# Shaping a nanobody against a phage DNA packaging protein

The target is a phage DNA packaging protein, or one domain of it: MSMAVTGLITLEEAKAYLRIDGNEEDDLIARLIASSERLCLDTLRKEEPEETAAFKMAVLFSVAYLYEHREDADYHNLLLTLRSLLFGERKEAF

The starting nanobody, numbered sequentially like the target: QVQLVESGGGSVQAGGSLRLSCAASGNTFSVMLYGWFRQGPGKEREGVASIFTRRGGTYYTDSVKGRFTISQDNAKNTIYLQMNSLKPEDTAMYFCAGFVGGRGSSRRGTAAPYWGRGTQVTVSS

Modelled complex:
Amino acid sequence: MSMAVTGLITLEEAKAYLRIDGNEEDDLIARLIASSERLCLDTLRKEEPEETAAFKMAVLFSVAYLYEHREDADYHNLLLTLRSLLFGERKEAF
Amino acid sequence: QVQLVESGGGSVQAGGSLRLSCAASGNTFSVMLYGWFRQGPGKEREGVASIFTRRGGTYYTDSVKGRFTISQDNAKNTIYLQMNSLKPEDTAMYFCAGFVGGRGSSRRGTAAPYWGRGTQVTVSS
Repeated sequence: MSMAVTGLITLEEAKAYLRIDGNEEDDLIARLIASSERLCLDTLRKEEPEETAAFKMAVLFSVAYLYEHREDADYHNLLLTLRSLLFGERKEAF
Repeated sequence: QVQLVESGGGSVQAGGSLRLSCAASGNTFSVMLYGWFRQGPGKEREGVASIFTRRGGTYYTDSVKGRFTISQDNAKNTIYLQMNSLKPEDTAMYFCAGFVGGRGSSRRGTAAPYWGRGTQVTVSS
């Protein structure tokens, strides 16, 4: 079993971040957590999650983005943002 | 196109407090999440706190929970980090970041996150 999909961002943490009080969307949110952890791990090219604030922030960003934009998600821009979060890229002025 | 300017850094003795500000300007409607990051001497940059702009949900790294509070003032387009009970290990350059992802974000060149230039916080024992 991959360690990628459990333990780092709980359902309760994601719901708190989204400020969702009910349980009606628990299955959706759990799936978004799993998908978001997968995206972050794929971006890092790692099999195991990192216990860093940057990783957790990246996962939470992805969950929130997909929660709000499921039907029109721009996965290219999402992945670019995740790469910047996970690798600490800074904005460059030219 | 979002500009972020941090202020409020400085020197303080352990146990003291500081309030950091991050003034946002430009197309701030597109920012979905603001975050505070820090980089201490000889260390990699680490996340500190974040706030989800539309719903106000917050996240804190474990080392600052209960001591730091992130908040936003939409009327002023400003994000704050209230830092209480400061410790020497909180010494770092603090950066504000804005992460786009909402409706209205550009598909070609504005999806990248925006970073401020940083403000120094120094906590002496």

All structures and binding effects here are predicted rather than measured, and may be mistaken.

## CDR2 beside the target's Y17

The binder's S50 only grazes the target's Y17 and M57, so what does S50R do? The candidate is predicted to bind far worse, with no reliable pose. Arginine may be too long and charged for this largely hydrophobic spot.

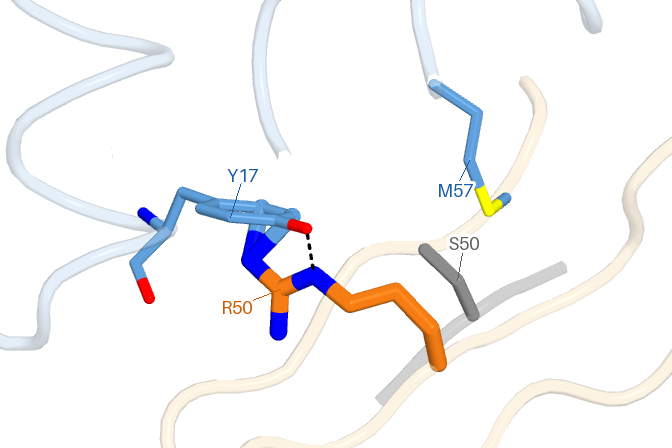
S50R beside target Y17 and M57, with the old side chain gray, the new one orange and target residues blue. Here and below, any dashes link polar atoms that lie close in one sampled model; the description keeps to bonds found in a majority of the models.

What about G57L+S106D, where G57 brushes target A16, Y17 and R19, and S106 brushes target N77? Predicted binding hardly changes, and the start remains the working design. L57 rests on target Y17, L18 and R19, and D106 on target L80, but the pose shifts, and losses elsewhere may cancel these gains.

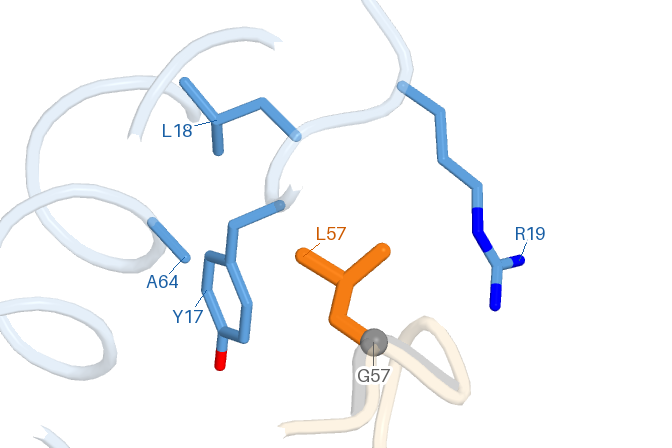
G57L near target Y17, L18 and R19, with the old binder laid onto the new pose.

How does S50V fare, putting valine at that light contact with target Y17 and M57? It is predicted to bind worse and is dropped. Without a trustworthy pose, there are no contacts to explain why.

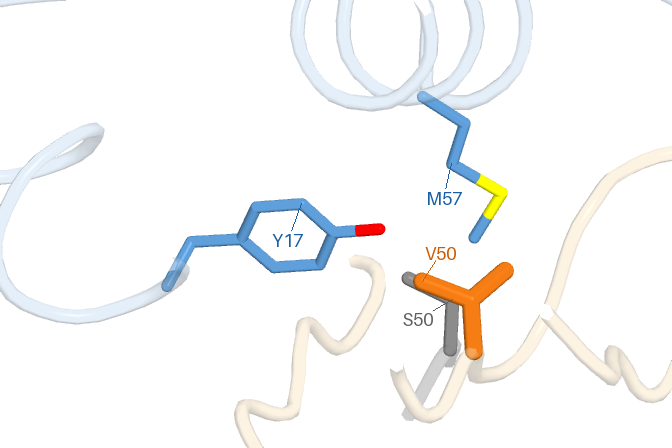
S50V beside target Y17 and M57.

## CDR3 along the target's last helix

V100 skims target F61 and T81, while A111 touches target N77 and hydrogen-bonds through its backbone to T81. What follows from V100W+A111Y? The pair is predicted to bind better and becomes the working design. Both rings lie against target N77, probably burying more surface, though neither can be credited alone.

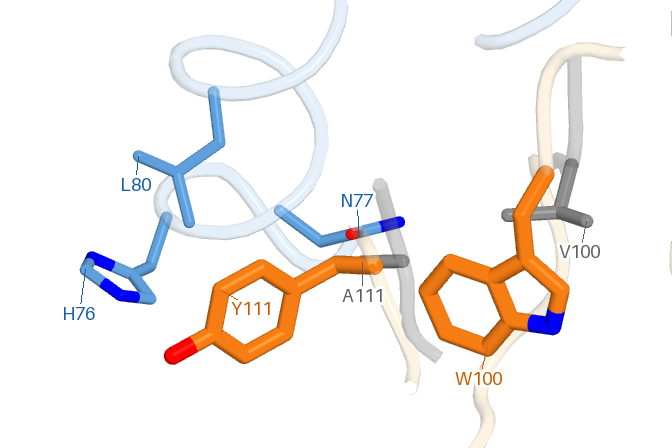
V100W+A111Y near target H76, N77 and L80.

With R54 salt-bridged to target E68 and W100 against target N77, what does R54K+W100H change? Predicted binding stays level, so neither is kept. Lysine preserves the salt bridge. Histidine makes only faint contact, perhaps offset by a new backbone bond between binder G104 and target D72.

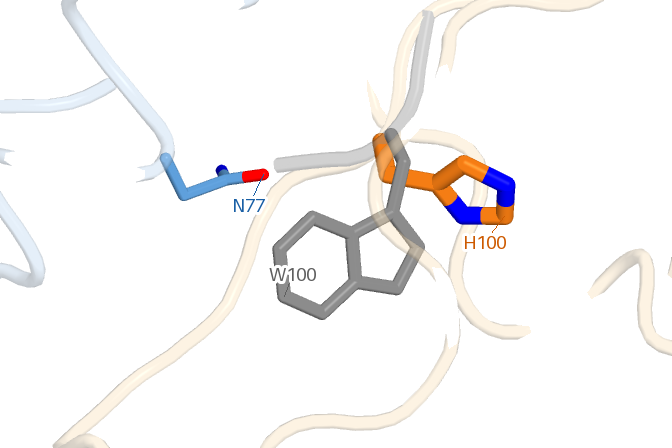
W100H beside target N77.

P113 leans on target S84, so what happens with P113S? This candidate is predicted to bind better and is carried forward. Serine hydrogen-bonds to target S84 and the backbone of E89, which suggests that a hydroxyl satisfies polar partners that proline's ring cannot.

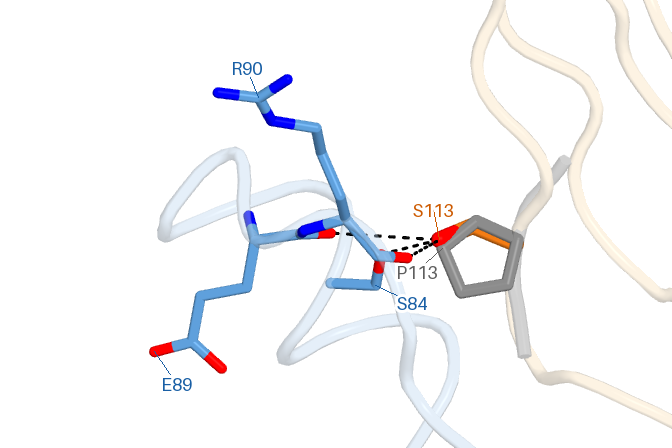
P113S with target S84, E89 and R90.

## CDR2 between the target's Y17 and E68

F52 lies against target Y17, A64 and E68. Where does F52N take us? The nanobody is predicted to bind better, and N52 joins the working design. It still touches target Y17 and now hydrogen-bonds to that residue's backbone, a gain that may outweigh binder R54 losing its salt bridge to target E68.

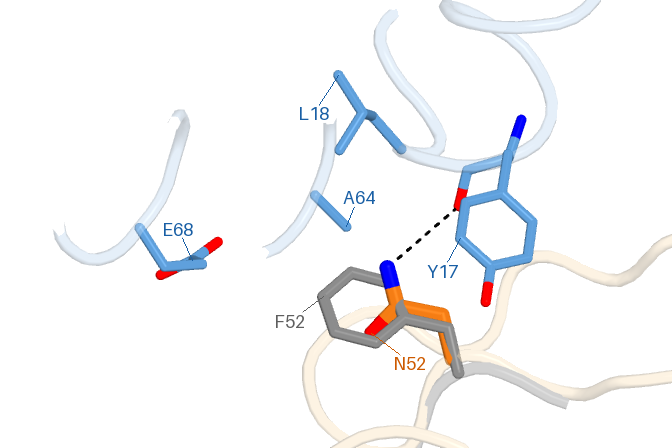
F52N among target Y17, A64 and E68.

G57 sits lightly by target A16, Y17 and R19, and S106 now hydrogen-bonds to target N77. What of G57W+S106T? It is predicted to bind worse and is set aside. Tryptophan spreads from target Y17 to E68, but binder M32 and N52 lose packing there, and T106 holds no steady contact. Crowding, the lost hydrogen bond or both could be responsible.

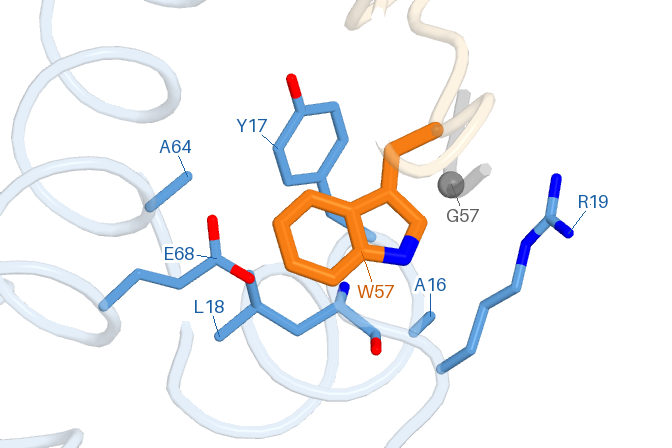
G57W among target Y17, L18, R19, A64 and E68.

And N52Y, replacing the asparagine bonded to the backbone of target Y17? The prediction is worse binding, so N52 stays. Tyrosine recovers phenylalanine's contacts and hydrogen-bonds to target E68, but gives up the backbone bond. Both rings trail asparagine, suggesting that this bond matters more than bulk.

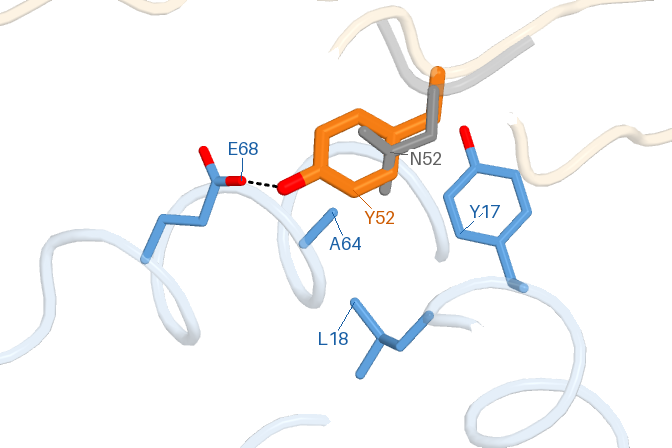
N52Y among target Y17, A64 and E68.

## CDR3 across the target's helix, loop and tail

F99 nestles against target T81, S84 and L85. What does F99W bring? It is predicted to bind far worse and is discarded. Tryptophan keeps target T81 and L85 but loses S84, while binder M32 and W100 also shed contacts. The larger ring probably disturbs a snug fit.

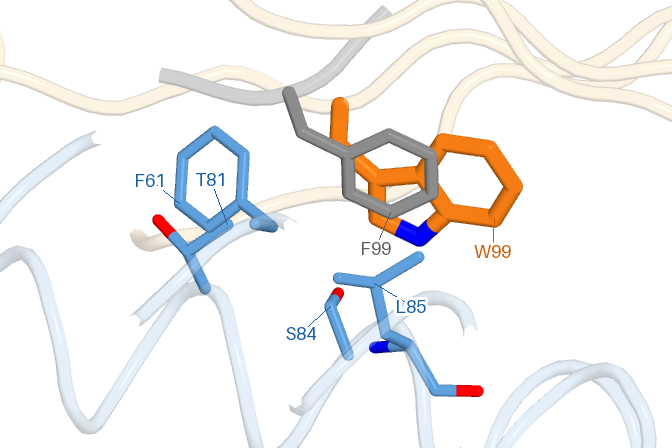
F99W with target F61, T81, S84 and L85.

L33 touches target F61, while A112 contacts target T81, E92 and F94 and pairs backbones with E92. How does L33V+A112H compare? It is predicted to bind about as well and is not adopted. Valine retains target F61, and histidine adds target L80 and a hydrogen bond to N77. Packing lost elsewhere may balance these additions.

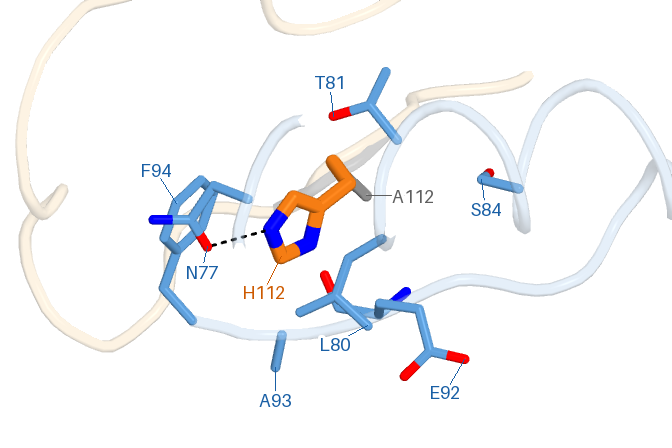
A112H with target N77, L80, T81, E92 and F94.

S105 scarcely reaches target D74, so what comes of S105P? Predicted binding is much the same, and serine remains. Proline only brushes target D74, N77 and F94, consistent with a peripheral position.

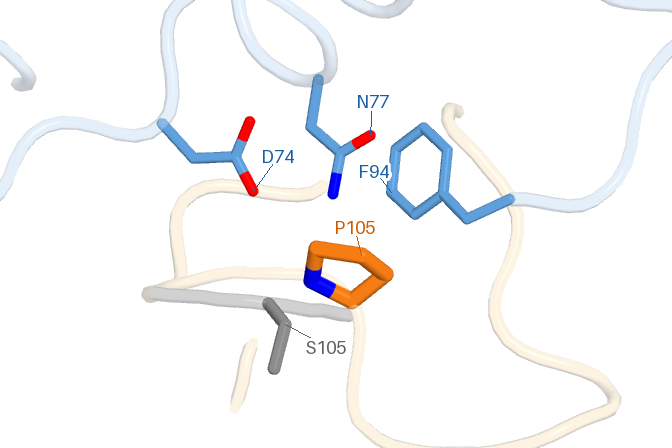
S105P near target D74, N77 and F94.

What does A112V do to alanine's hold on target T81, E92 and F94? The prediction shows little difference, leaving the working design unchanged. Valine meets target N77, L80 and T81, but both it and binder T110 lose backbone bonds to the target's tail, apparently trading tail contact for helix contact.

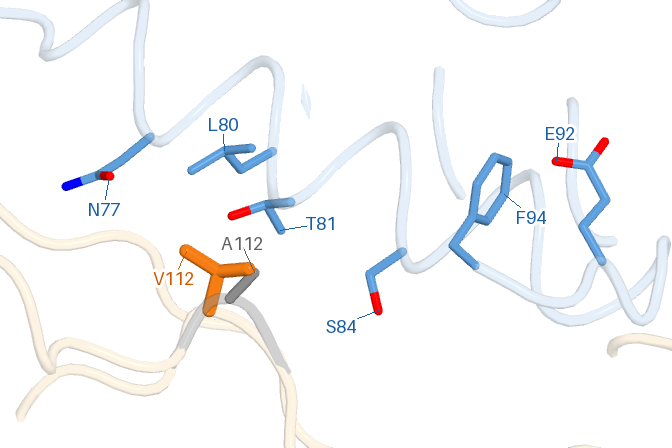
A112V with target N77, L80, T81, E92 and F94.

R103 lies on target H69 and forms a salt bridge with D72, while S105 grazes target D74. What should we expect from R103F+S105P? It is predicted to bind far worse, has no dependable pose and is dropped. Since S105P alone changes little, the likely cause is R103F, whose uncharged ring cannot form that salt bridge.

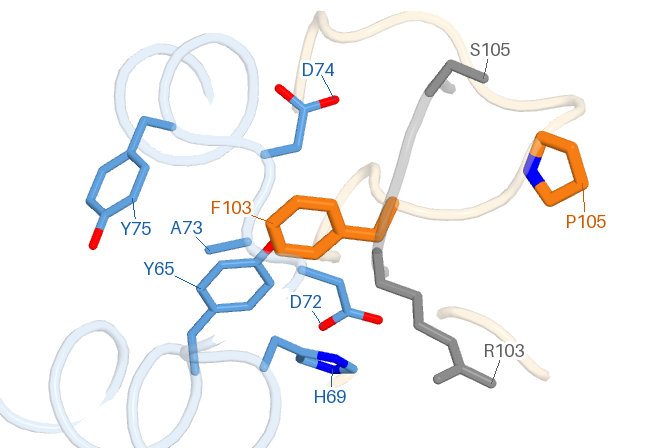
R103F+S105P laid onto the earlier design's pose, near target H69, D72 and D74.

## CDR2 and CDR3 on the target's helices

S50 now rests on target M57, and W100 on target Y65, D74, N77 and F94. What does S50V+W100I yield? The pair is predicted to bind better and becomes the working design. V50 keeps target M57, while I100 touches target F94 and bonds through its backbone to T81. Binder G57 also pairs backbones with target Y17. S50V alone is unfavorable in the starting design, so either W100I drives the gain or the altered surroundings now suit valine.

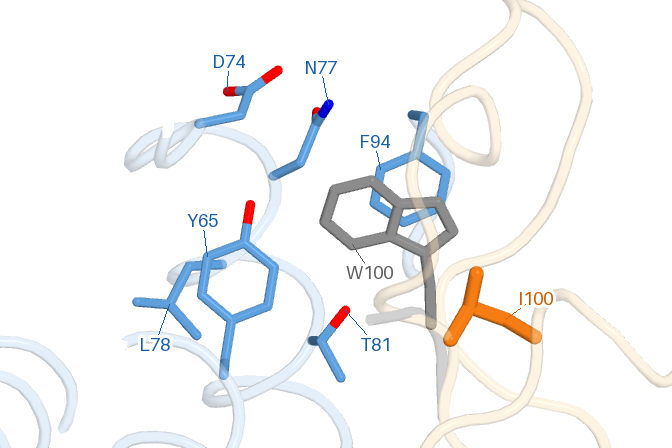
W100I among target Y65, N77, T81 and F94.

With R54 against target E68, and F99 against target F61, T81, S84 and L85, how does R54E+F99A turn out? It is predicted to bind worse, and neither mutation is kept. E54 puts a negative charge near target E68, and alanine reaches only target F61 and L85. Repulsion and lost packing may both contribute.

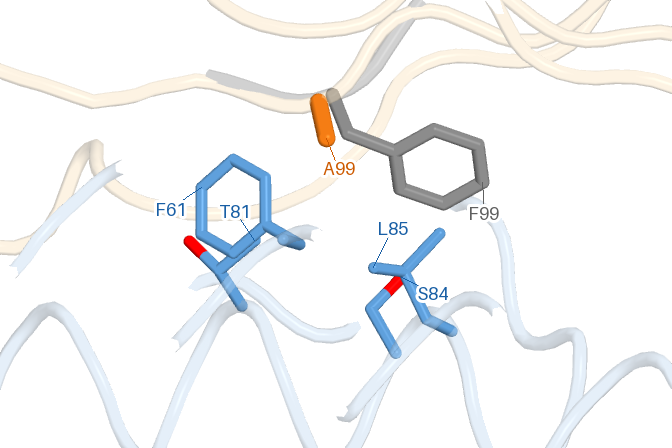
F99A with target F61, T81, S84 and L85.

G56 hardly meets target R19, and G101 bonds through its backbone to target H69. What happens with G56L+G101L? The candidate is predicted to bind worse, so both glycines stay. L56 adds little, and although L101 packs against target F61, Y65, N77 and L78, binder N52, G57 and I100 lose hydrogen bonds. The glycines may allow the loop shapes those bonds need.

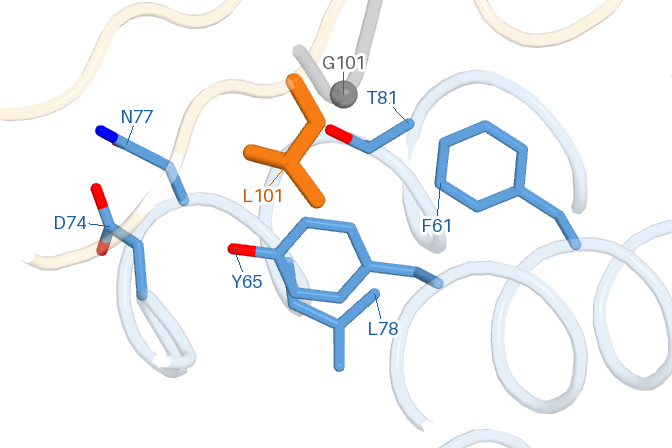
G101L among target F61, Y65, N77 and L78.

V50 sits on target M57, so what is the effect of V50L? Binding is predicted to be worse, and valine is retained. Leucine reaches target Y17 as well as M57, but binder G57 loses its backbone bond to that tyrosine. The longer side chain may nudge the loop away.

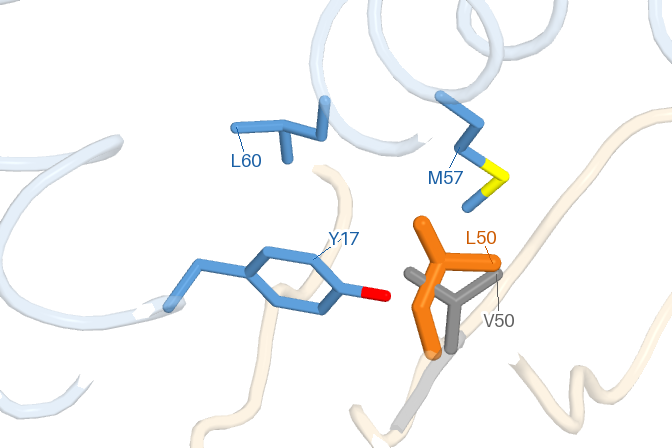
V50L beside target Y17, M57 and L60.

## The whole interface

The best design carries S50V+F52N+V100I+A111Y+P113S and is predicted to bind far better than the start, with a confidently modelled interface.

Its sequence: QVQLVESGGGSVQAGGSLRLSCAASGNTFSVMLYGWFRQGPGKEREGVAVINTRRGGTYYTDSVKGRFTISQDNAKNTIYLQMNSLKPEDTAMYFCAGFIGGRGSSRRGTYASYWGRGTQVTVSS

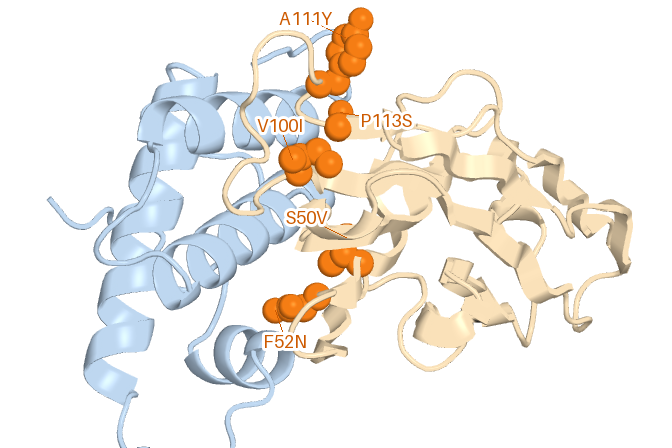
The final complex, with the target pale blue, the binder pale orange and side chains that differ from the start as orange spheres.

So what does this target want? In CDR2, the predictions favor compact residues around target Y17: valine at binder position 50 (supported only alongside I100), asparagine at 52 to bond with the target's backbone, and glycine at 57. Binder M32, L33 and Y59 supply hydrophobic packing on the helix bearing target M57 and F61.

In CDR3, they favor phenylalanine at 99 against target L85, isoleucine at 100 against target F94, a positive charge at 103 facing target D72, and a small hydroxyl at 113 for target S84. Binder T110 and A112 pair backbones with the target's tail, while Y111 covers target K91 and A93.

They disfavor long side chains at binder position 50, aromatic rings at 52 and tryptophan at 99. Paired mutations also caution against removing R103, placing an acid near target E68 or crowding the loop glycines. Added bulk tends to lose out when it displaces hydrogen bonds to the target's backbone.